Engineer: The target is small ribosomal subunit protein eS17 from Sulfolobales. Its site is a helical surface with an adjoining loop, and the binder is an antibody Fv.

Target sequence: MGNIYTRDIKRIGQEILELYKDKVTTDYEKNKELVRQVVEVYSKKVRNRIAGYITRKAKQAKRAAEVPEDQEVFEE

Starting Fv: VH: QVQLQESGPGLVKPSQTLSLTCSFSGFSLSSILDAVGWIRQPSGKGLEWLAHIGPEDDKNYNPSLKSRLTISKDTSKNQVSLKITSVTAADTAVYFCAHVRFVLLSLDYWGQGTLVTVSS VL: DIQMTQSTSSLSASVGDRVTITCRASQSVSNLLNWYQQKPGKAVKLLIYYSSRLHSGVPSRFSGSGSGTDYTLTISSLQQEDFATYFCQQSKGRPLTFGQGTKLEIK

Predicted complex (target, then binder):
Amino acid sequence: MGNIYTRDIKRIGQEILELYKDKVTTDYEKNKELVRQVVEVYSKKVRNRIAGYITRKAKQAKRAAEVPEDQEVFEE
Amino acid sequence: QVQLQESGPGLVKPSQTLSLTCSFSGFSLSSILDAVGWIRQPSGKGLEWLAHIGPEDDKNYNPSLKSRLTISKDTSKNQVSLKITSVTAADTAVYFCAHVRFVLLSLDYWGQGTLVTVSS
Amino acid sequence: DIQMTQSTSSLSASVGDRVTITCRASQSVSNLLNWYQQKPGKAVKLLIYYSSRLHSGVPSRFSGSGSGTDYTLTISSLQQEDFATYFCQQSKGRPLTFGQGTKLEIK
Repeated sequence: MGNIYTRDIKRIGQEILELYKDKVTTDYEKNKELVRQVVEVYSKKVRNRIAGYITRKAKQAKRAAEVPEDQEVFEE
Repeated sequence: QVQLQESGPGLVKPSQTLSLTCSFSGFSLSSILDAVGWIRQPSGKGLEWLAHIGPEDDKNYNPSLKSRLTISKDTSKNQVSLKITSVTAADTAVYFCAHVRFVLLSLDYWGQGTLVTVSS
Repeated sequence: DIQMTQSTSSLSASVGDRVTITCRASQSVSNLLNWYQQKPGKAVKLLIYYSSRLHSGVPSRFSGSGSGTDYTLTISSLQQEDFATYFCQQSKGRPLTFGQGTKLEIK
């Protein structure tokens, strides 16, 4: 169950990041509500995992945008 | 390529149960990317969403019809079924099944539809 | 329930015309708005999703716009194959609901 959806959660999360880039935030609770509005055909557990993914990616993108000109720091 | 096809009884008597089957190819309900929904169109009227079902047996019903609807799936056969109990003439319609996208709930591929007439 | 209203039930135009079809929601649907084409004897086709995104394989003469409660489908240069009925549909709320349809007739 969990491992079989990891690729699917990434695909869904990537589409949400593309379609809703102006609405995705670094706040997990806000991202949970966004996911609930656009992917409600899935279980609550799956929706929460999607919200976690997009939150993590939004935090990574914010940190990358704050890197000084002469170096880059990437977060796993 | 995604394809869906509805099958149904054509004619159903009032008070009986209407059973419909959607057979599909090009996707499966083993992935959370895919769901199947049912939509109907009574003659001379608009489209009405009935239900959809996802891979985790996530069922969503139109609240106005929920007490009469049952949606189910057979993932190994690539089939989704809809039952409507206690039918009346108001249930006469063309019934469509469609693929439902995981995001935005757009109905991106539809079957051709099957006419069901409720008549004594 | 979110009601979707297409105020024009039927519309006539000539090949080459620019055509606009409108759809109004009873409350904001936040761009969760899709457009469909229905032709007699053919499967219904998704044209536009998320108010303005063109579905794969749909000709670029189709476009969508709008926000909040008011949305439009535009065909920039009408072709013979575009005569059909066009429906909007919202996915913000449950039940999912459709407009009544606009039948486009080509002169």

Analyst: The structures are computer models, and every effect on binding is predicted from them rather than measured. HC and LC mark the binder's heavy and light chains, each numbered sequentially.

Engineer: HC Phe102 rests against target Ile12. Does the HC p.Phe102Tyr variant show enhanced predicted affinity over the start?

Analyst: No, predicted affinity is comparable, so the start stays. The tyrosine lies against target Glu40 and Val41, with a backbone hydrogen bond to Glu40, apparently an even trade of contacts.

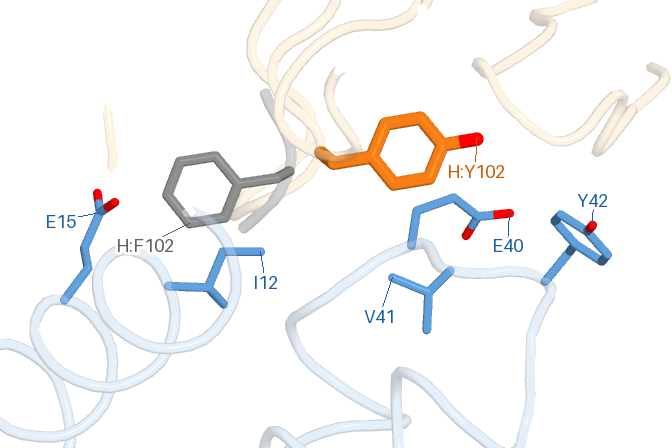
HC p.Phe102Tyr is shown with the old side chain gray, the new one orange, and target residues including Ile12, Glu40 and Val41 blue. These views use one predicted model apiece and draw its polar contacts as dashes; some don't hold up in repeat predictions, and the text doesn't count them.

Engineer: HC Asp34 has no steady target contact, and LC Leu32 grazes target Tyr20 and Gln37. Does HC p.Asp34Ile + LC p.Leu32Ile bring about stronger predicted binding?

Analyst: No, computed binding about matches the start, which is retained. LC Ile32 settles against target Tyr20, while HC Ile34 finds no lasting partner, so the interface seems little altered.

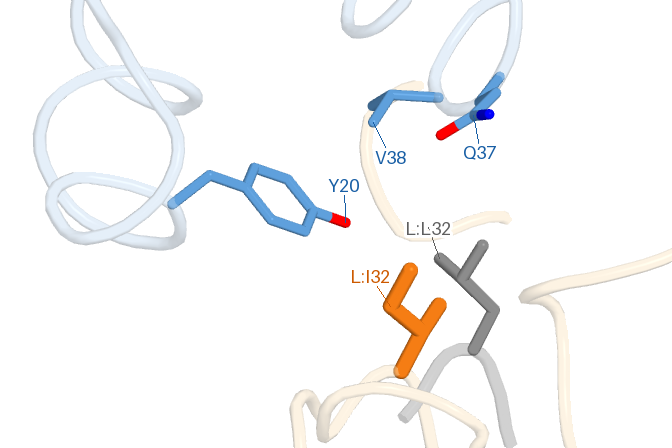
LC p.Leu32Ile is shown with target Tyr20, Gln37 and Val38.

Engineer: HC Leu104 touches target Leu19 and Tyr20 and shares a backbone hydrogen bond with target Val38. LC Tyr50 also meets that Tyr20. How does HC p.Leu104Phe + LC p.Tyr50Trp alter the interaction?

Analyst: The predicted interaction is diminished, and the start stands. Neither new residue can be placed reliably, so contacts cannot explain the loss.

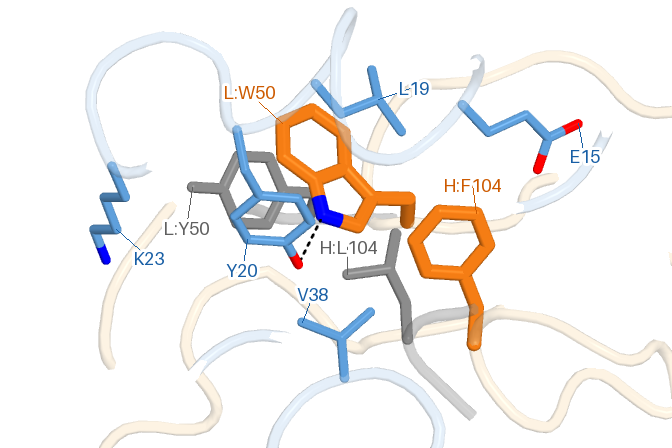
HC p.Leu104Phe + LC p.Tyr50Trp is shown with target Leu19, Tyr20 and Val38.

Engineer: HC Asp58 touches target Tyr42, and HC Leu104 has the contacts just described. Does HC p.Asp58Phe + p.Leu104Val show enhanced predicted affinity?

Analyst: Yes, predicted affinity is enhanced, making this the best design so far. HC Phe58 spreads along the target loop from Glu40 to Ser43. HC Val104 keeps the backbone bond but gives up the leucine's packing, and HC Ile32 loses its bond to target Asp8. A ring plausibly suits this loop better than a carboxylate near target Glu40, though this variant cannot separate the two changes.

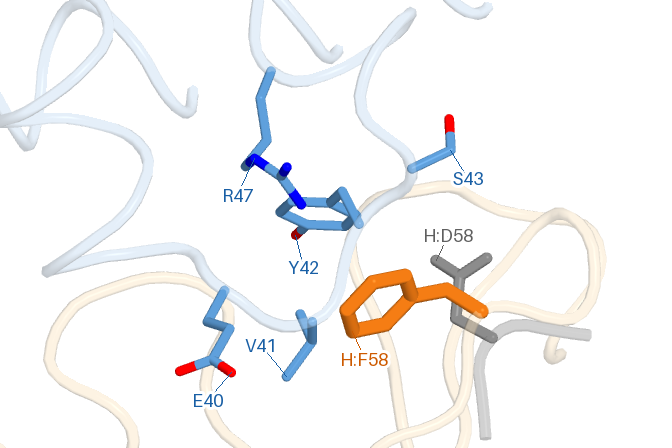
HC p.Asp58Phe is shown with target Glu40, Val41, Tyr42 and Ser43.

Engineer: HC Ile32 now touches target Tyr5, Asp8, Ile9, Ile12 and Tyr42, its backbone bonding to the last. HC Asp34 still lacks a partner. Does HC p.Ile32Leu + p.Asp34Val bring about stronger predicted binding than the best design so far?

Analyst: Yes, stronger binding is predicted, and both changes carry forward. HC Leu32 fits against target Tyr5, Asp8, Ile12 and Val46 and regains the backbone bond to Asp8. HC Pro55 meets target Val41, while LC Tyr50 leaves target Tyr20. Leucine's shape may fit better, but HC Val34, without steady contact, could help indirectly.

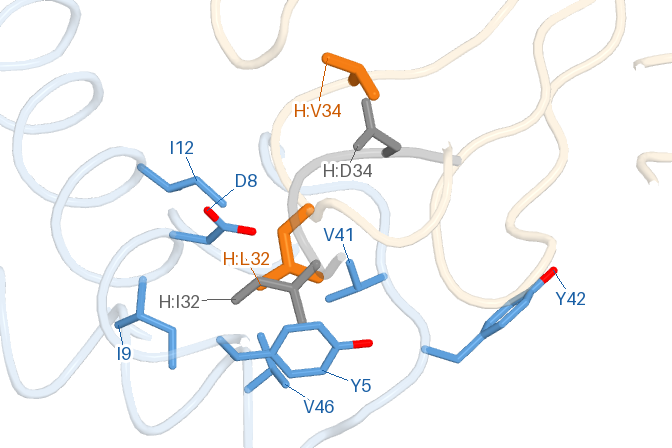
HC p.Ile32Leu + p.Asp34Val is shown with target Tyr5, Asp8, Ile12 and Val46.

Engineer: HC Glu56 hydrogen-bonds to the backbone of target Tyr42 and Ser43, and LC Arg53 forms a salt bridge with target Glu18. What does HC p.Glu56Ile + LC p.Arg53Lys do to the interaction?

Analyst: The modelled interaction is diminished, so neither is kept. LC Lys53 preserves the salt bridge, but HC Ile56 only skims the target, and HC Pro55 and Phe58 lose target Val41. Isoleucine's side chain cannot hydrogen-bond, which may contribute.

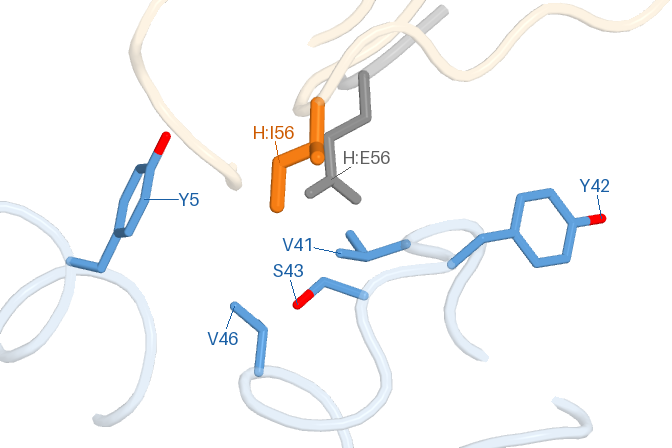
HC p.Glu56Ile is shown with target Tyr5, Val41, Tyr42 and Ser43.

Engineer: HC Pro55 rests on target Val41, and HC Phe102 now on target Glu40. Does HC p.Pro55Ala + p.Phe102Leu show enhanced predicted affinity?

Analyst: No, predicted affinity is diminished, and the pair is dropped. HC Leu102 makes a backbone bond with target Glu40, but HC Ala55 has no stable contact, and HC Glu56 and Phe58 each lose part of their hold. Proline's rigidity may help position those neighbours.

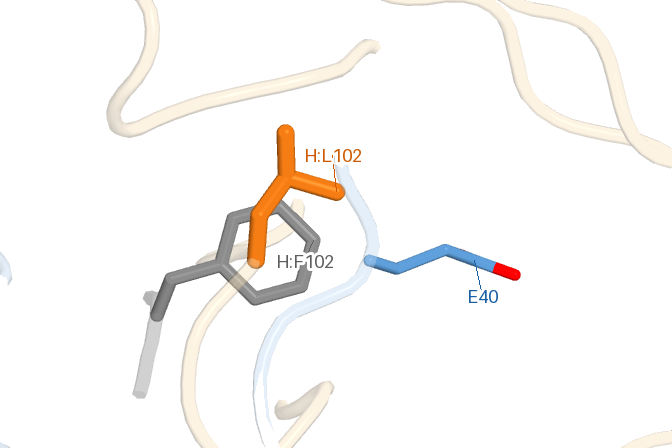
HC p.Phe102Leu is shown with target Glu40.

Engineer: HC Glu56 bonds to the target loop's backbone, and HC Phe58 covers target Glu40, Val41 and Tyr42. Does HC p.Glu56Asp + p.Phe58Glu bring about stronger predicted binding?

Analyst: No, predicted binding weakens greatly, and both are discarded. HC Asp56 hydrogen-bonds to target Tyr5 and Ser43, and HC Glu58 still reaches the loop. Trading a ring for negative charge near target Glu40 is a likely cost, though the shorter HC Asp56 may share responsibility.

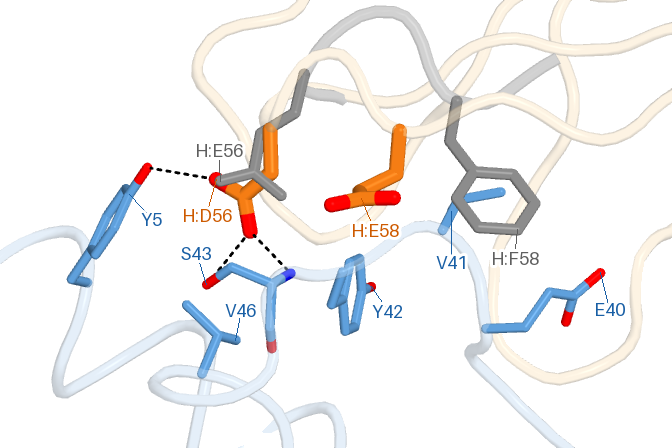
HC p.Glu56Asp + p.Phe58Glu is shown with target Tyr5, Glu40, Tyr42 and Ser43.

Engineer: With HC Phe102 against target Glu40, how does HC p.Phe102Leu alone alter the interaction?

Analyst: It leaves the predicted interaction essentially unaltered, and phenylalanine stays. The leucine merely brushes target Glu15 and Glu40, so the ring seems dispensable here. This points to HC p.Pro55Ala, alone or in combination, as the liability in the earlier pair.

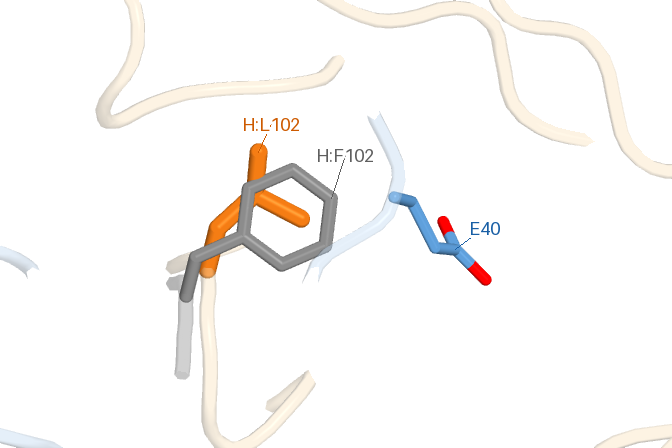
HC p.Phe102Leu is shown beside target Glu40.

Engineer: HC Ser30 grazes target Tyr5, while HC Leu32 contacts target Tyr5, Asp8, Ile12 and Val46. Does HC p.Ser30Met + p.Leu32Val show enhanced predicted affinity?

Analyst: No, computed affinity is diminished, so neither stays. HC Met30 makes only glancing contacts. HC Val32 exchanges target Tyr5 and Val46 for Ile4 and Val41 and lacks the backbone bond to target Asp8. Valine may be too short, although its effect is not isolated.

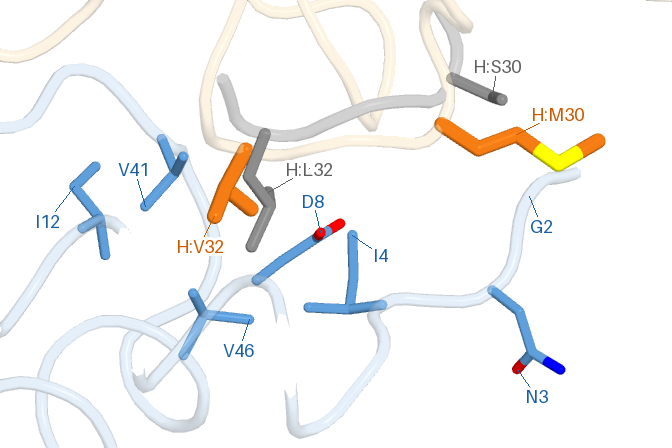
HC p.Ser30Met + p.Leu32Val is shown with target Ile4, Asp8, Ile12 and Val46.

Engineer: HC Val103 touches target Glu15. Does HC p.Val103Leu bring about stronger predicted binding?

Analyst: Yes, stronger binding is predicted, and this becomes the best design so far. The leucine reaches target Ile12, Ile16 and Val38 as well as Glu15, and HC Phe102 gains target Ile12 and Glu15. The extra carbon probably lets it fill a hydrophobic recess between the helices.

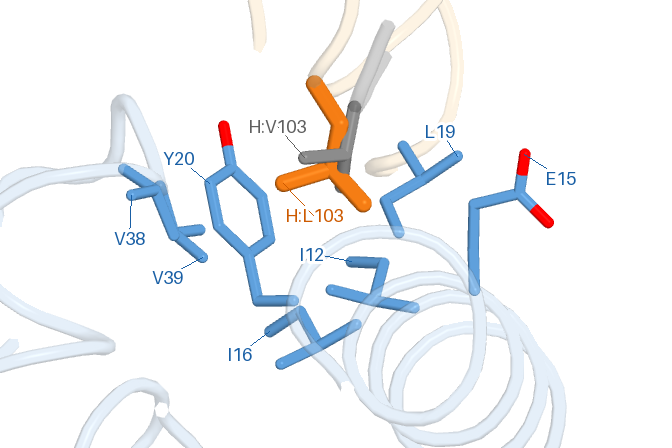
HC p.Val103Leu is shown with target Ile12, Glu15, Ile16 and Val38.

Engineer: HC Ser30 lightly touches target Tyr5, as HC Leu105 does target Glu40. How does HC p.Ser30Arg + p.Leu105Ile alter the interaction?

Analyst: The predicted interaction is greatly diminished, and the pair is dropped. HC Arg30 still only grazes target Tyr5, HC Ile105 has no steady contact, and HC Arg101 even gains a salt bridge with target Glu15. These contacts do not explain so large a loss.

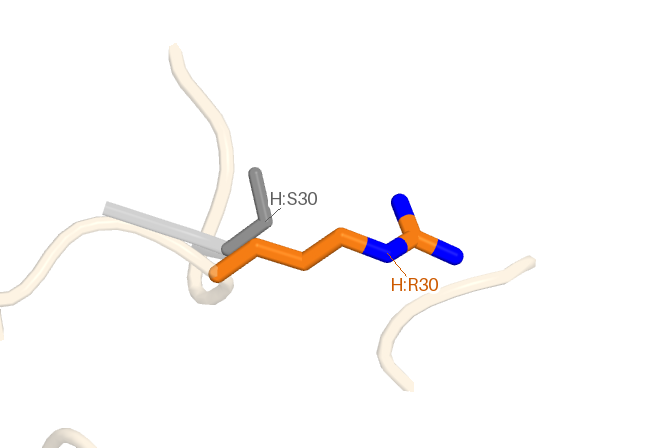
HC p.Ser30Arg is shown, with no target residue near enough to draw.

Engineer: HC Leu103 sits among target Ile12, Glu15, Ile16 and Val38. Does HC p.Leu103Asp show enhanced predicted affinity?

Analyst: No, predicted affinity falls sharply, so leucine stays. The aspartate loses that packing and lies near target Glu15, and the binder shifts its pose. Charge repulsion and the cost of burying a carboxylate among nonpolar residues probably act together.

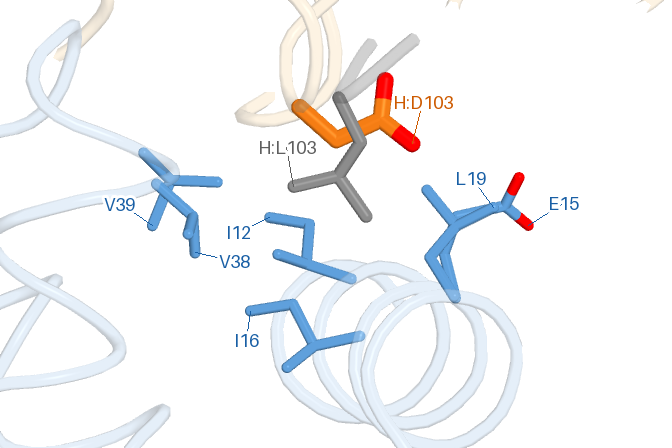
HC p.Leu103Asp is shown with target Ile12, Glu15, Ile16 and Val38.

Engineer: HC Ser31 hydrogen-bonds to target Asp8, and HC His52 to target Glu40. Does HC p.Ser31Lys + p.His52Tyr bring about stronger predicted binding?

Analyst: No, modelled binding is far weaker, and neither is kept. Both new residues make only faint contact. Both hydrogen bonds disappear, as does one from HC Asn60 to target Glu40. Compact donors may fit these acids better than bulky ones, but the loss cannot be divided between the changes.

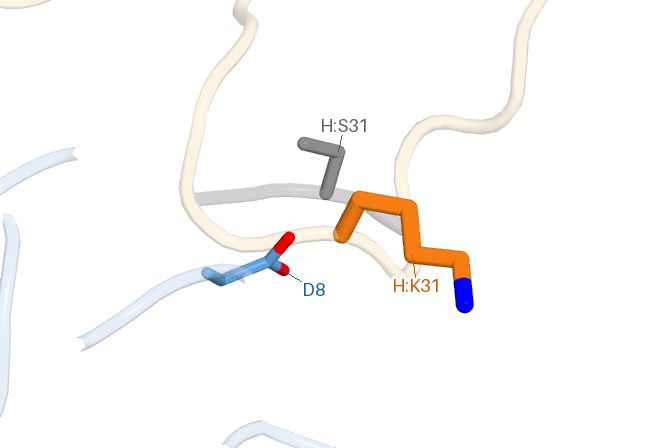
HC p.Ser31Lys is shown with target Asp8.

Engineer: HC Phe58 covers target Glu40, Val41 and Tyr42, and HC Phe102 now covers target Arg11, Ile12 and Glu15. What does HC p.Phe58Asp + p.Phe102Asn do to the interaction?

Analyst: The computed interaction is diminished, so both rings remain. HC Asp58 puts like charge beside target Glu40, which loses its bond to HC His52. HC Asn102 turns to target Glu40 and Tyr42. Repulsion would fit the other acidic variants at HC position 58, though either change could contribute.

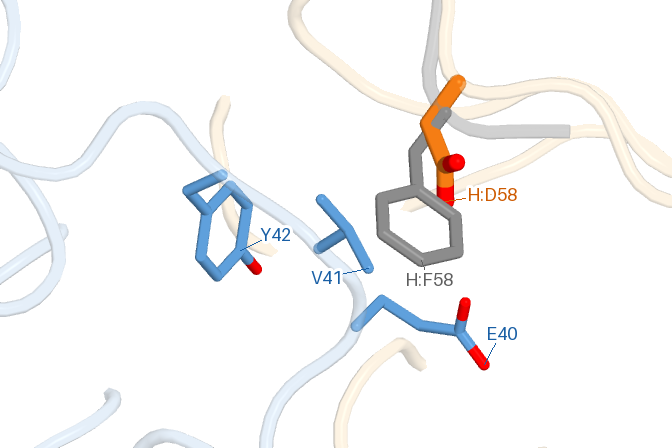
HC p.Phe58Asp is shown with target Glu40, Val41 and Tyr42.

Engineer: HC Leu33 lies against target Asp8, Arg11 and Ile12. Does HC p.Leu33Glu show enhanced predicted affinity?

Analyst: No, predicted affinity is diminished, and leucine stays. The glutamate forms a salt bridge with target Arg11, but sits near target Asp8 and leaves target Ile12. The bridge apparently cannot repay the repulsion and lost packing.

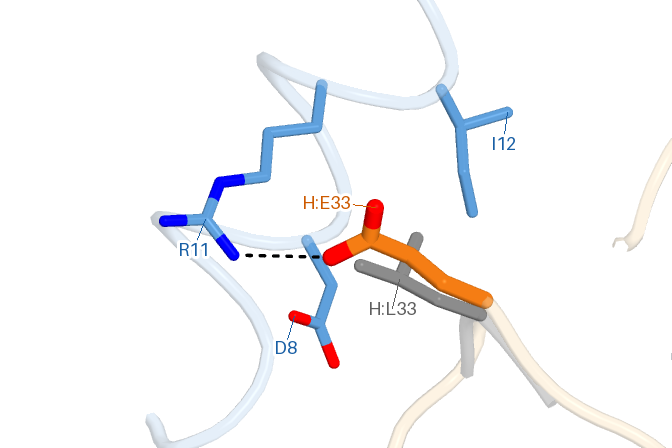
HC p.Leu33Glu is shown with target Asp8, Arg11 and Ile12.

Engineer: HC Phe58 spans target Glu40, Val41 and Tyr42. Does HC p.Phe58Met bring about stronger predicted binding?

Analyst: No, predicted binding weakens, so phenylalanine is retained. Methionine touches the same residues, while HC Phe102 loses target Ile12 and Glu15. Hydrophobicity alone seems insufficient, and a flat, rigid ring may seat better than a flexible chain.

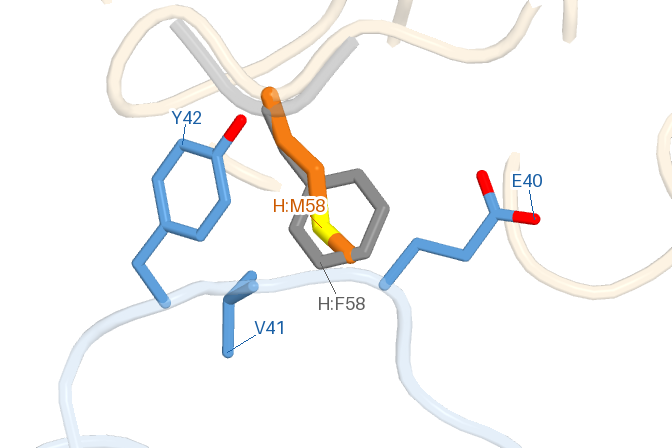
HC p.Phe58Met is shown with target Glu40, Val41 and Tyr42.

Engineer: Given HC Leu33's contacts with target Asp8, Arg11 and Ile12, how does HC p.Leu33Ala alter the interaction?

Analyst: The predicted interaction is diminished, and the change is dropped. Alanine scarcely reaches target Ile12, HC Ser31 loses its bond to target Asp8, and HC Phe102 leaves target Ile12 and Glu15. Together with the glutamate variant, this suggests a need for nonpolar bulk.

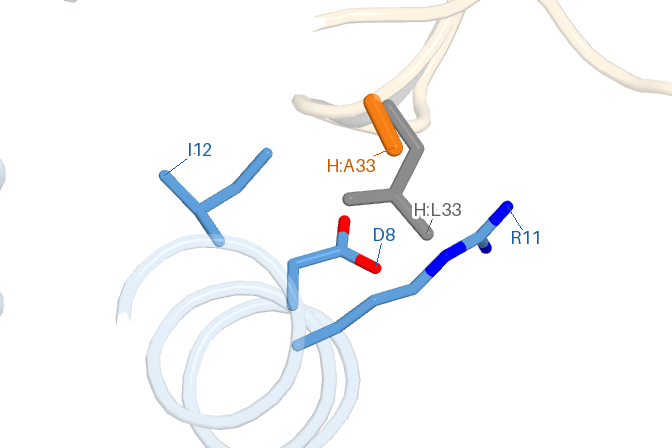
HC p.Leu33Ala is shown with target Asp8, Arg11 and Ile12.

Engineer: Which design is best overall?

Analyst: It carries HC p.Ile32Leu + p.Asp34Val + p.Asp58Phe + p.Val103Leu + p.Leu104Val, with the LC unchanged. Its predicted binding is far better than the start's, with moderate confidence in the modelled interface.

Final Fv: VH: QVQLQESGPGLVKPSQTLSLTCSFSGFSLSSLLVAVGWIRQPSGKGLEWLAHIGPEDFKNYNPSLKSRLTISKDTSKNQVSLKITSVTAADTAVYFCAHVRFLVLSLDYWGQGTLVTVSS VL: DIQMTQSTSSLSASVGDRVTITCRASQSVSNLLNWYQQKPGKAVKLLIYYSSRLHSGVPSRFSGSGSGTDYTLTISSLQQEDFATYFCQQSKGRPLTFGQGTKLEIK

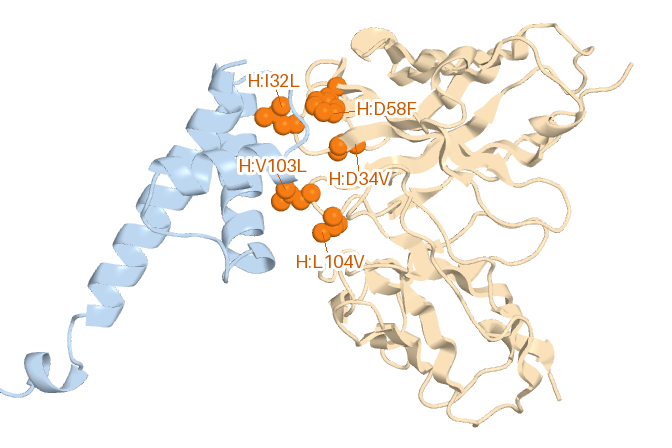
The whole final complex is shown with the target pale blue, the binder pale orange, and side chains that differ from the start as orange spheres.

Engineer: What does this target want from a binder?

Analyst: The predictions favor leucine-sized nonpolar side chains at HC positions 32, 33 and 103, gathered around target Ile12. On the target loop they favor phenylalanine at HC position 58, probably supported by HC Pro55. Single changes give the clearest evidence at HC positions 33, 58 and 103, while HC position 102 tolerates tyrosine or leucine where tried.

Polar contacts surround that packing. HC Ser31 bonds to target Asp8, HC His52 and Asn60 to target Glu40, and HC Glu56 to the backbone of target Ser43. LC Arg53 pairs with target Glu15 and Glu18, and LC Arg94 with target Glu40, though none of these binder residues is changed alone.

The predictions argue against acids at HC positions 33, 58 and 103, each of which faces a target carboxylate, and against shortening the leucines. Paired changes also caution against bulkier residues at HC positions 30, 31 and 52, or enlarging HC position 104 and LC position 50 together.